The surface covered by this binder was a largely hydrophobic patch of short strands and loops, built around an exposed tryptophan, on an acyltransferase from Lactobacillales. The binder was an antibody Fv. Every structure and every judgment of binding here came from computation rather than experiment.

Target sequence: MLVEKSGKVIIGNRVFFNNFCSINAMLSVTIDDDCIFGENVKIYDHNHCYQDRSQSISKQGFSTAAIQIGRNCWIGSQVTILKGVTIGDNSIIGAGVVVYQDVPENSIILSNGEIRKYG

Starting design: VH: EVQLVQSGAEVKKPGASVKVSCKASGYTFELSIFHWVRQAPGQGLEWIGGISLLFGYTVYRRKFQGRVTMTADTSTSTVYMELSSLRSEDTAVYYCARYDLLEKEEVWGQGTLVTVSS VL: DVQVTQSPSSLSASVGDRVTITCRSSQSPPKIIFLLGLSWYLHKPGKAPQLLIYEVSKRASGVPDRFSGSGSGTDFTLTISSLQPEDFATYYCMQADPIRYTFGQGTKVEIK

Here is the predicted structure of the unmutated complex.
Amino acid sequence: MLVEKSGKVIIGNRVFFNNFCSINAMLSVTIDDDCIFGENVKIYDHNHCYQDRSQSISKQGFSTAAIQIGRNCWIGSQVTILKGVTIGDNSIIGAGVVVYQDVPENSIILSNGEIRKYG
Amino acid sequence: EVQLVQSGAEVKKPGASVKVSCKASGYTFELSIFHWVRQAPGQGLEWIGGISLLFGYTVYRRKFQGRVTMTADTSTSTVYMELSSLRSEDTAVYYCARYDLLEKEEVWGQGTLVTVSS
Amino acid sequence: DVQVTQSPSSLSASVGDRVTITCRSSQSPPKIIFLLGLSWYLHKPGKAPQLLIYEVSKRASGVPDRFSGSGSGTDFTLTISSLQPEDFATYYCMQADPIRYTFGQGTKVEIK
Repeated sequence: MLVEKSGKVIIGNRVFFNNFCSINAMLSVTIDDDCIFGENVKIYDHNHCYQDRSQSISKQGFSTAAIQIGRNCWIGSQVTILKGVTIGDNSIIGAGVVVYQDVPENSIILSNGEIRKYG
Repeated sequence: EVQLVQSGAEVKKPGASVKVSCKASGYTFELSIFHWVRQAPGQGLEWIGGISLLFGYTVYRRKFQGRVTMTADTSTSTVYMELSSLRSEDTAVYYCARYDLLEKEEVWGQGTLVTVSS
Repeated sequence: DVQVTQSPSSLSASVGDRVTITCRSSQSPPKIIFLLGLSWYLHKPGKAPQLLIYEVSKRASGVPDRFSGSGSGTDFTLTISSLQPEDFATYYCMQADPIRYTFGQGTKVEIK
């Protein structure tokens, strides 16, 4: 698992990362206890700014928003978690999903984006 | 109701490969975790590996790493386990099992006898 | 790697007896509520294994009340409160971490 950061990364106890995961923090990424990450999960708490159309995107700096992943979450392979996302406790993110909005606790997001509550 | 039907018994020579199939009928295939477990004569249960479509990955017991491949075909609701470089100690009954994440229920296939002999 | 050790390896008992089987794991099971965690299985020759207990203490569907599981940390117990004729079998504990499964070596329960 690769961690590249200029910000803060806090990882709880008994968190598992499979191969090729990366955490890229410019502000804050917090992962609570007992989470499981599949292969090739990408976590970015930042994105390039693009609002100034007179400049290339590479020259506009970054916007950041903290990421928080609750306890007992299972993140499928090839998932991307984007800035500002909070994933509630006991949630499962299906493989290949791009998470750009908060995920409620006790939820399963299927690979097609369908959300199912459980528990 | 999910039912698991495995392919029939096989006899193989040392060094060959075997591919056992496990057809699941019923519920949403994606919400299943499938695993393969074997029992050699006079031995206990031995987990070989598992495959999860929801999580998008496959995990093998280290002992089998490099000799086993597990795949799934969602169009036919079938999972496969292929074991290569067979040895006499691979003679066993091979079971597939399906665990449903939502219902928290597990069902097992009937078992497939694989015999490895000269 | 997780190691799982059962005790005893075999026992003899009569119908109606209370039977206790123990399981020790080298690492505490993950606390993931939708996975099997620390589980117990029943296995008879010629039949597929049967899940009895998952998540330490939860009975699987259709499993009689005489089967109960308990424990915490790394030490776990399967109890059969009143052994029935159909309960003579080999019992396995299994730990899922989280989808890597480790079976104990089994406990054969034989008729006395």

Numbering is sequential along each chain. Binder residues carry VH or VL, and residues without a chain name belong to the target.

At the start, VH F55, VH Y57, VL F34, VL L35 and VL I99 surrounded the target's W74. In CDR-H2, VH L54 lay against I92 and G94, while the loop's backbone hydrogen-bonded to S77 and A95. VH L102 covered I108 and R116, and VH E30 hydrogen-bonded to S111.

## Step 1: VL L35→V

Under VL L35→V, the predicted affinity hardly moved. This CDR-L1 residue rested against W74 as either leucine or valine, and VH L102 picked up a contact with Y118. The shorter hydrophobic side chain apparently sufficed, but the starting design remained the best design so far.

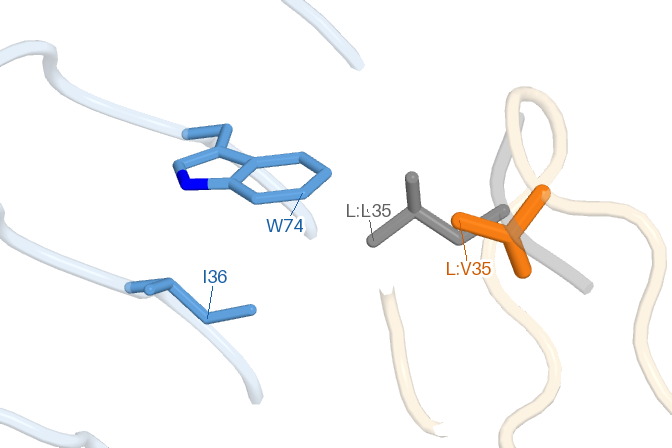
VL L35→V beside I36 and W74, with the old side chain in gray, the new one in orange and target residues in blue. Here and below, any dashes link polar atoms that lie close in one sampled model; the text follows the consensus of the predictions, so the two can differ.

## Step 2: VH F55→L

Our model estimated that VH F55→L boosted binding. The CDR-H2 phenylalanine had touched W74 and I92. Leucine kept the W74 contact and the backbone-to-backbone hydrogen bond with S77, while VH L101 took over at I92. A smaller nonpolar side chain may have let the neighboring loops fit more comfortably around the tryptophan. The change was carried forward.

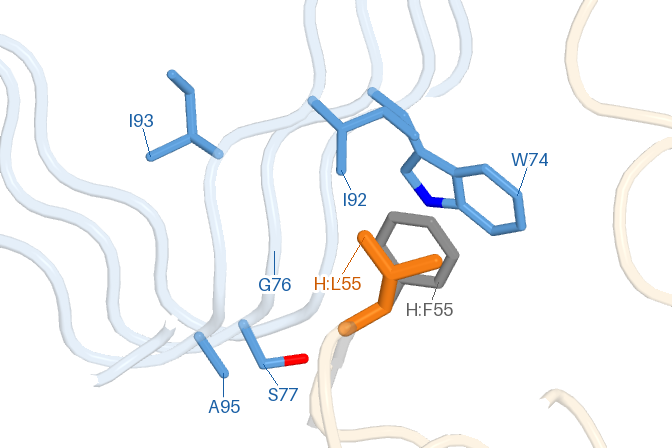
VH F55→L among the target's W74, G76, S77, I92, I93 and A95.

## Step 3: VH L53→F

The VH L53→F mutation was predicted to spare affinity for the target. Leucine at this CDR-H2 position only grazed A95, and phenylalanine found no lasting contact, so the extra bulk seemed to go unused. Contacts shifted elsewhere, with VH L54 replacing VH L101 on I92, for example. The change was not kept.

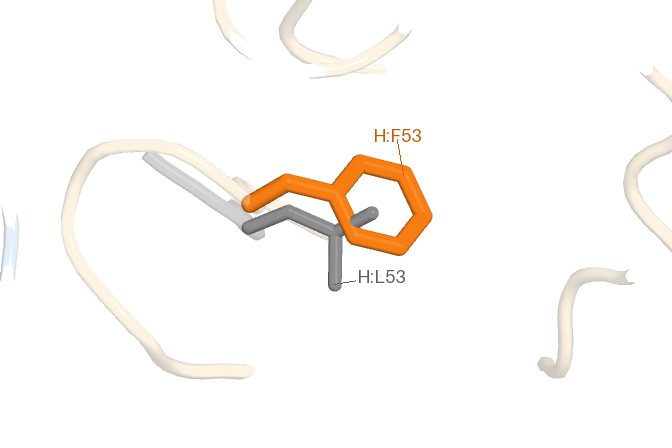
VH L53→F, with no target residue near enough to be drawn.

## Step 4: VH L55→N

VH L55→N left the Fv a far weaker binder in the prediction. Leucine had lain against W74, with its backbone bonded to S77. The asparagine variant could not be placed reliably on the target, so its contacts were unknown. Because the two side chains are similar in size, the likely problem was a polar amide in a hydrophobic site. Leucine stayed.

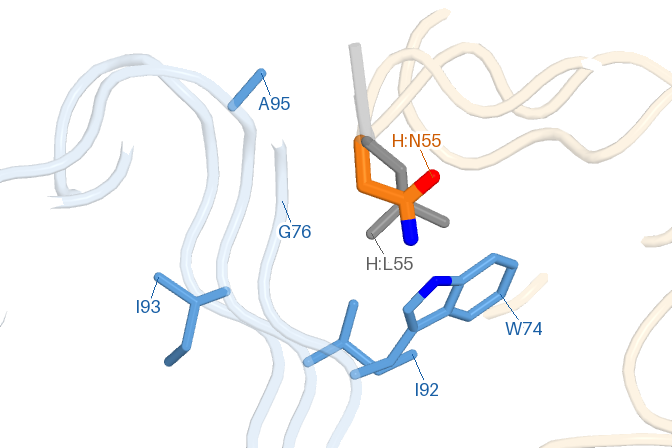
VH L55→N shown with the target's W74, G76, I92, I93 and A95.

## Step 5: VL F34→L

Under VL F34→L, the computed affinity stayed about level with that of the best design so far. The CDR-L1 phenylalanine had spanned W74, N90, S91, I92 and Y118, whereas leucine reached only I92 and Y118. The contacts did not explain why this narrower coverage cost so little. Phenylalanine was retained.

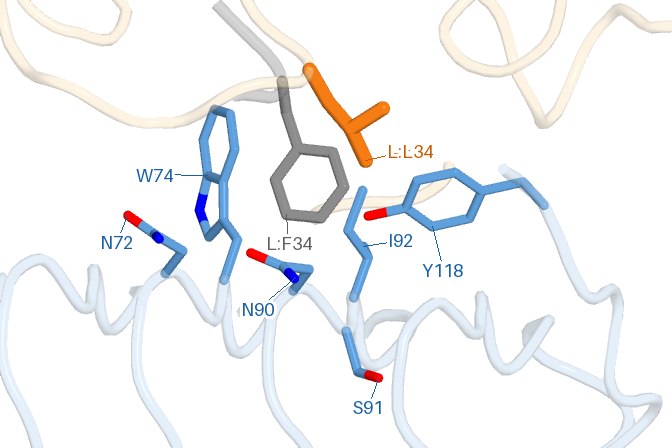
VL F34→L near the target's N72, W74, N90, S91, I92 and Y118.

## Step 6: VH L102→P

Our model estimated that VH L102→P did not appreciably change binding. In CDR-H3, leucine had touched I108 and Y118, and proline held on to I108 alone. This suggested that the loop tolerated a more constrained backbone and did not depend on reaching Y118. The change was set aside.

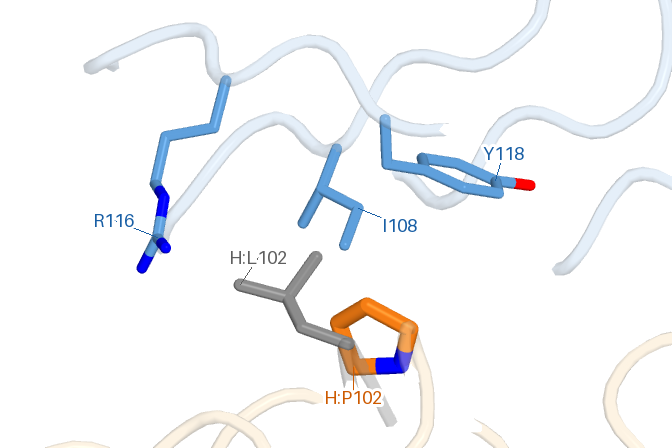
VH L102→P opposite the target's I108, R116 and Y118.

## Step 7: VH G56→K

The VH G56→K mutation left modelled affinity for the target about the same. The backbone hydrogen bond from this CDR-H2 position to S77 survived, and lysine added a contact with A95. At W74, VL P98 came into contact as VH I33 withdrew. There was evidently room for a long side chain but no clear reward, so glycine stayed.

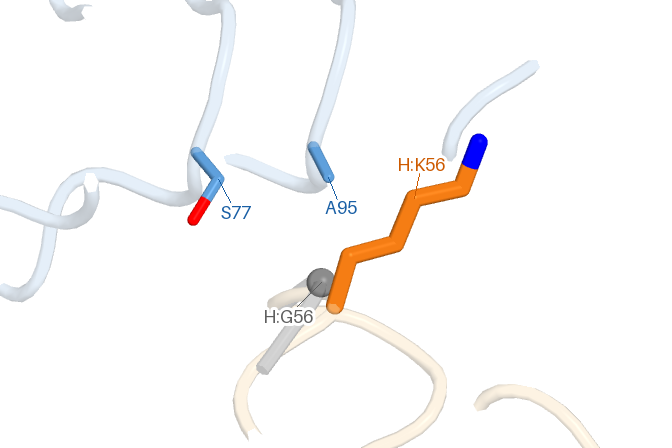
VH G56→K next to the target's S77 and A95.

## Step 8: VL F34→Y

VL F34→Y left the Fv a roughly equal binder by prediction. Tyrosine hydrogen-bonded to the backbone of N72 and W74 and lay against N72, W74 and I92, but gave up phenylalanine's contacts with N90, S91 and Y118. The new bonds may only have offset those losses and the cost of burying a hydroxyl. The change was not adopted.

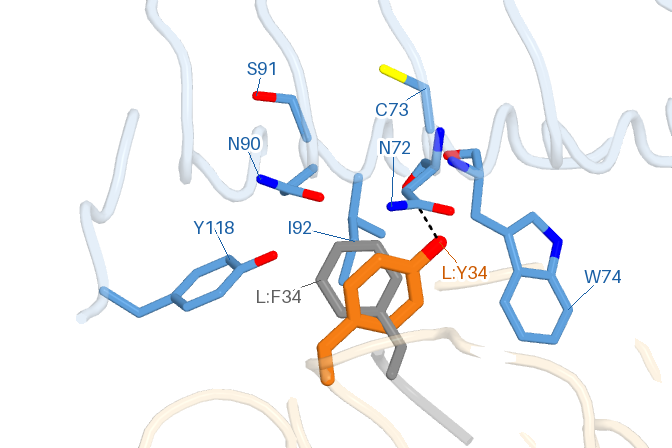
VL F34→Y among the target's N72, C73, W74, N90, S91, I92 and Y118.

## Step 9: VH L101→I

Under VH L101→I, the expected affinity was essentially unchanged. Leucine in CDR-H3 had rested on I92, while isoleucine, which branches closer to the backbone, only brushed it. That contact probably contributed little, since other variants had also lost it without a clear penalty. Leucine was kept.

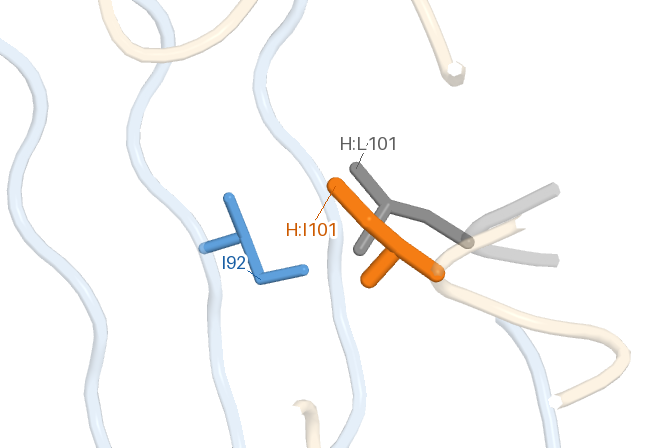
VH L101→I beside the target's I92.

## Step 10: VH L102→F

Our model estimated that VH L102→F made little difference to binding. The ring preserved leucine's contacts with I108 and Y118 and extended to R116, while VH L101 came off I92. Together with the proline result, this suggested a position that accepted nonpolar side chains of quite different sizes. The best design so far stood.

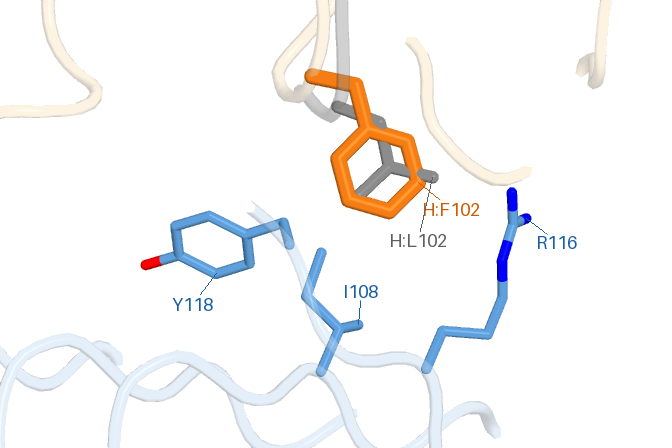
VH L102→F with the target's I108, R116 and Y118.

## Step 11: VH E30→M

The VH E30→M mutation was computed to spare affinity for the target. Glutamate in CDR-H1 had hydrogen-bonded to the backbone and side chain of S111. Methionine made no stable contact, and neighboring VH L31 left L110. The lost bonds may have been worth little because water competes for such polar groups. Glutamate remained.

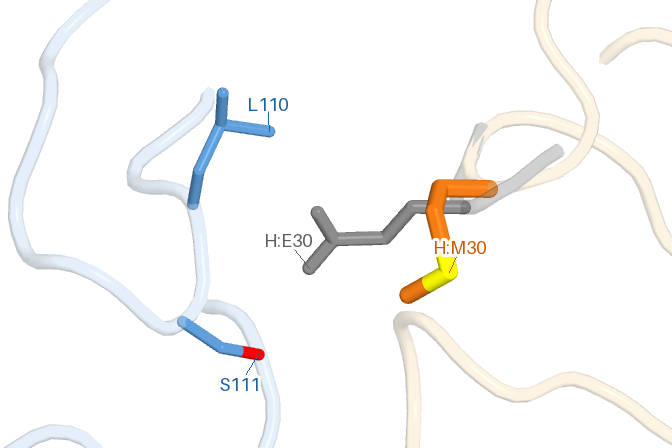
VH E30→M near the target's L110 and S111.

## Step 12: VH L55→Y

VH L55→Y left the Fv a much weaker predicted binder. Tyrosine kept leucine's contacts with W74 and S77, reached G38, I75 and G76, and hydrogen-bonded to the G38 backbone. Meanwhile VH I33 lost W74, VH L101 lost I92 and VL F34 lost N90. Similar losses had been tolerated in step 5, so the contacts alone did not explain the drop. Burying a hydroxyl on a bulky ring may have been costly at a site that preferred leucine to both phenylalanine and asparagine. The change was dropped.

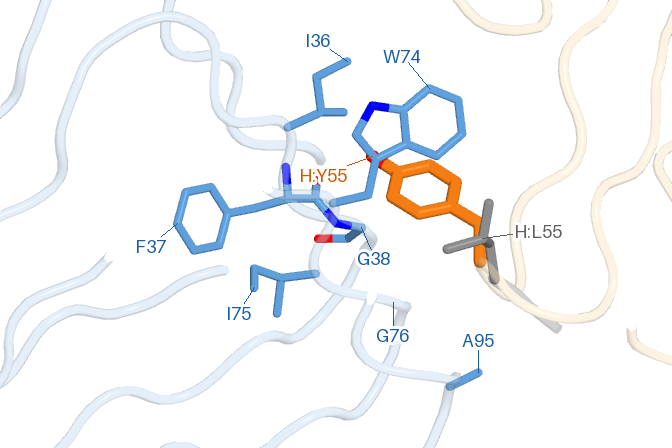
VH L55→Y among the target's I36, F37, G38, W74, I75, G76 and A95.

## Step 13: VH I33→T/VL I99→Y

Under VH I33→T/VL I99→Y, the predicted affinity moved sharply upward. In CDR-L3, VL I99 had touched only W74. Tyrosine spread across F16, N18, I36 and W74 and also hydrogen-bonded to W74. In CDR-H1, threonine gave up the isoleucine's contact with W74 and made no persistent new one. Elsewhere, VL L35 gained I36, VH L54 traded G94 for I92, and VH E30 lost its bonds to S111.

A broad ring with a polar tip plausibly suited this mixed patch of loop residues, but neither change was tried alone, so the credit could not be divided. Both were carried forward.

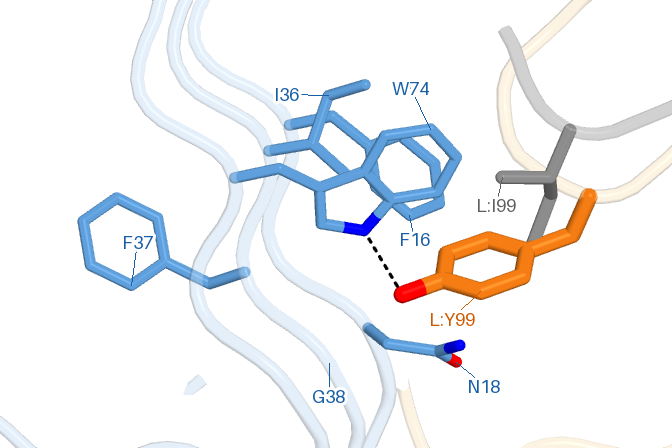
VL I99→Y with the target's F16, N18, I36, F37, G38 and W74.

## Step 14: VL I32→N

Our model estimated that VL I32→N boosted binding. The CDR-L1 isoleucine had leaned on D34 and I36. Asparagine stayed against I36 and hydrogen-bonded to the backbone of D34 and C73, probably satisfying polar groups that a hydrocarbon side chain could not. VH L54 also regained G94, and VL K31 came up against R14 despite their shared positive charge. The change was kept.

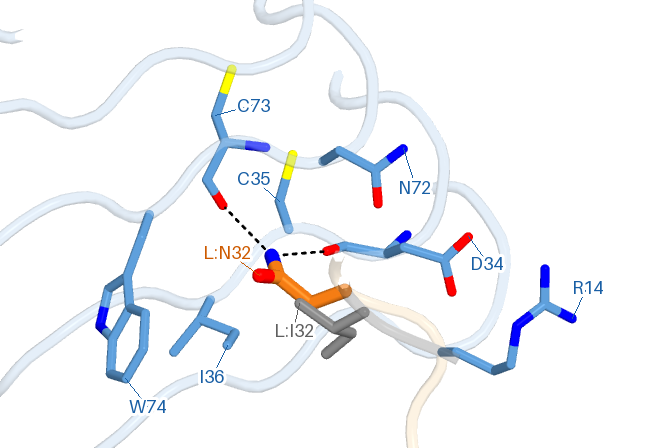
VL I32→N near the target's R14, D34, C35, I36, N72, C73 and W74.

## The final design

The best design overall carried VH I33→T/VH F55→L/VL I32→N/VL I99→Y. It was predicted to bind far better than the starting design, with a confidently modelled interface.

Final sequence: VH: EVQLVQSGAEVKKPGASVKVSCKASGYTFELSTFHWVRQAPGQGLEWIGGISLLLGYTVYRRKFQGRVTMTADTSTSTVYMELSSLRSEDTAVYYCARYDLLEKEEVWGQGTLVTVSS VL: DVQVTQSPSSLSASVGDRVTITCRSSQSPPKNIFLLGLSWYLHKPGKAPQLLIYEVSKRASGVPDRFSGSGSGTDFTLTISSLQPEDFATYYCMQADPYRYTFGQGTKVEIK

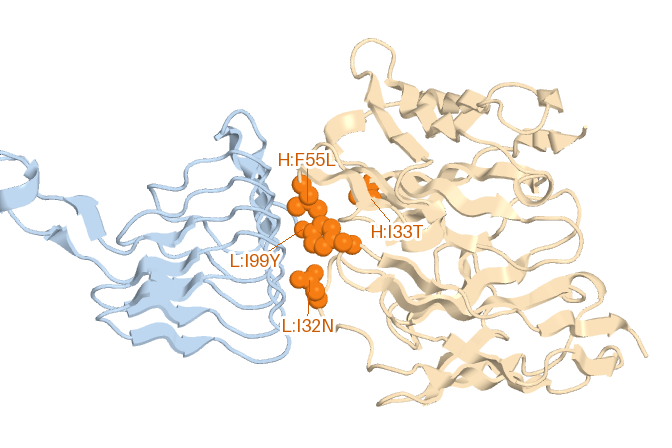
The whole final complex, with the target in pale blue, the binder in pale orange and side chains that differ from the start as orange spheres.

## What the target wanted

The predictions favored hydrophobic cover over W74 and I92, supplied by VH L54, VH L55, VL F34 and VL L35, with the CDR-H2 backbone bonded to S77 and A95. Beside this core, they favored a small amide at VL 32 to pair with the target backbone, and a tyrosine at VL 99 reaching from W74 to F16, though that was assessed only alongside VH T33.

VH 55 did best with a medium-sized aliphatic side chain. Phenylalanine was poorer there, and asparagine and tyrosine were the residues to avoid. VH 30, 53, 56, 101 and 102 and VL 34 and 35 tolerated the substitutions tried without benefiting, so added bulk or an extra hydrogen bond was not by itself a reason to expect tighter binding.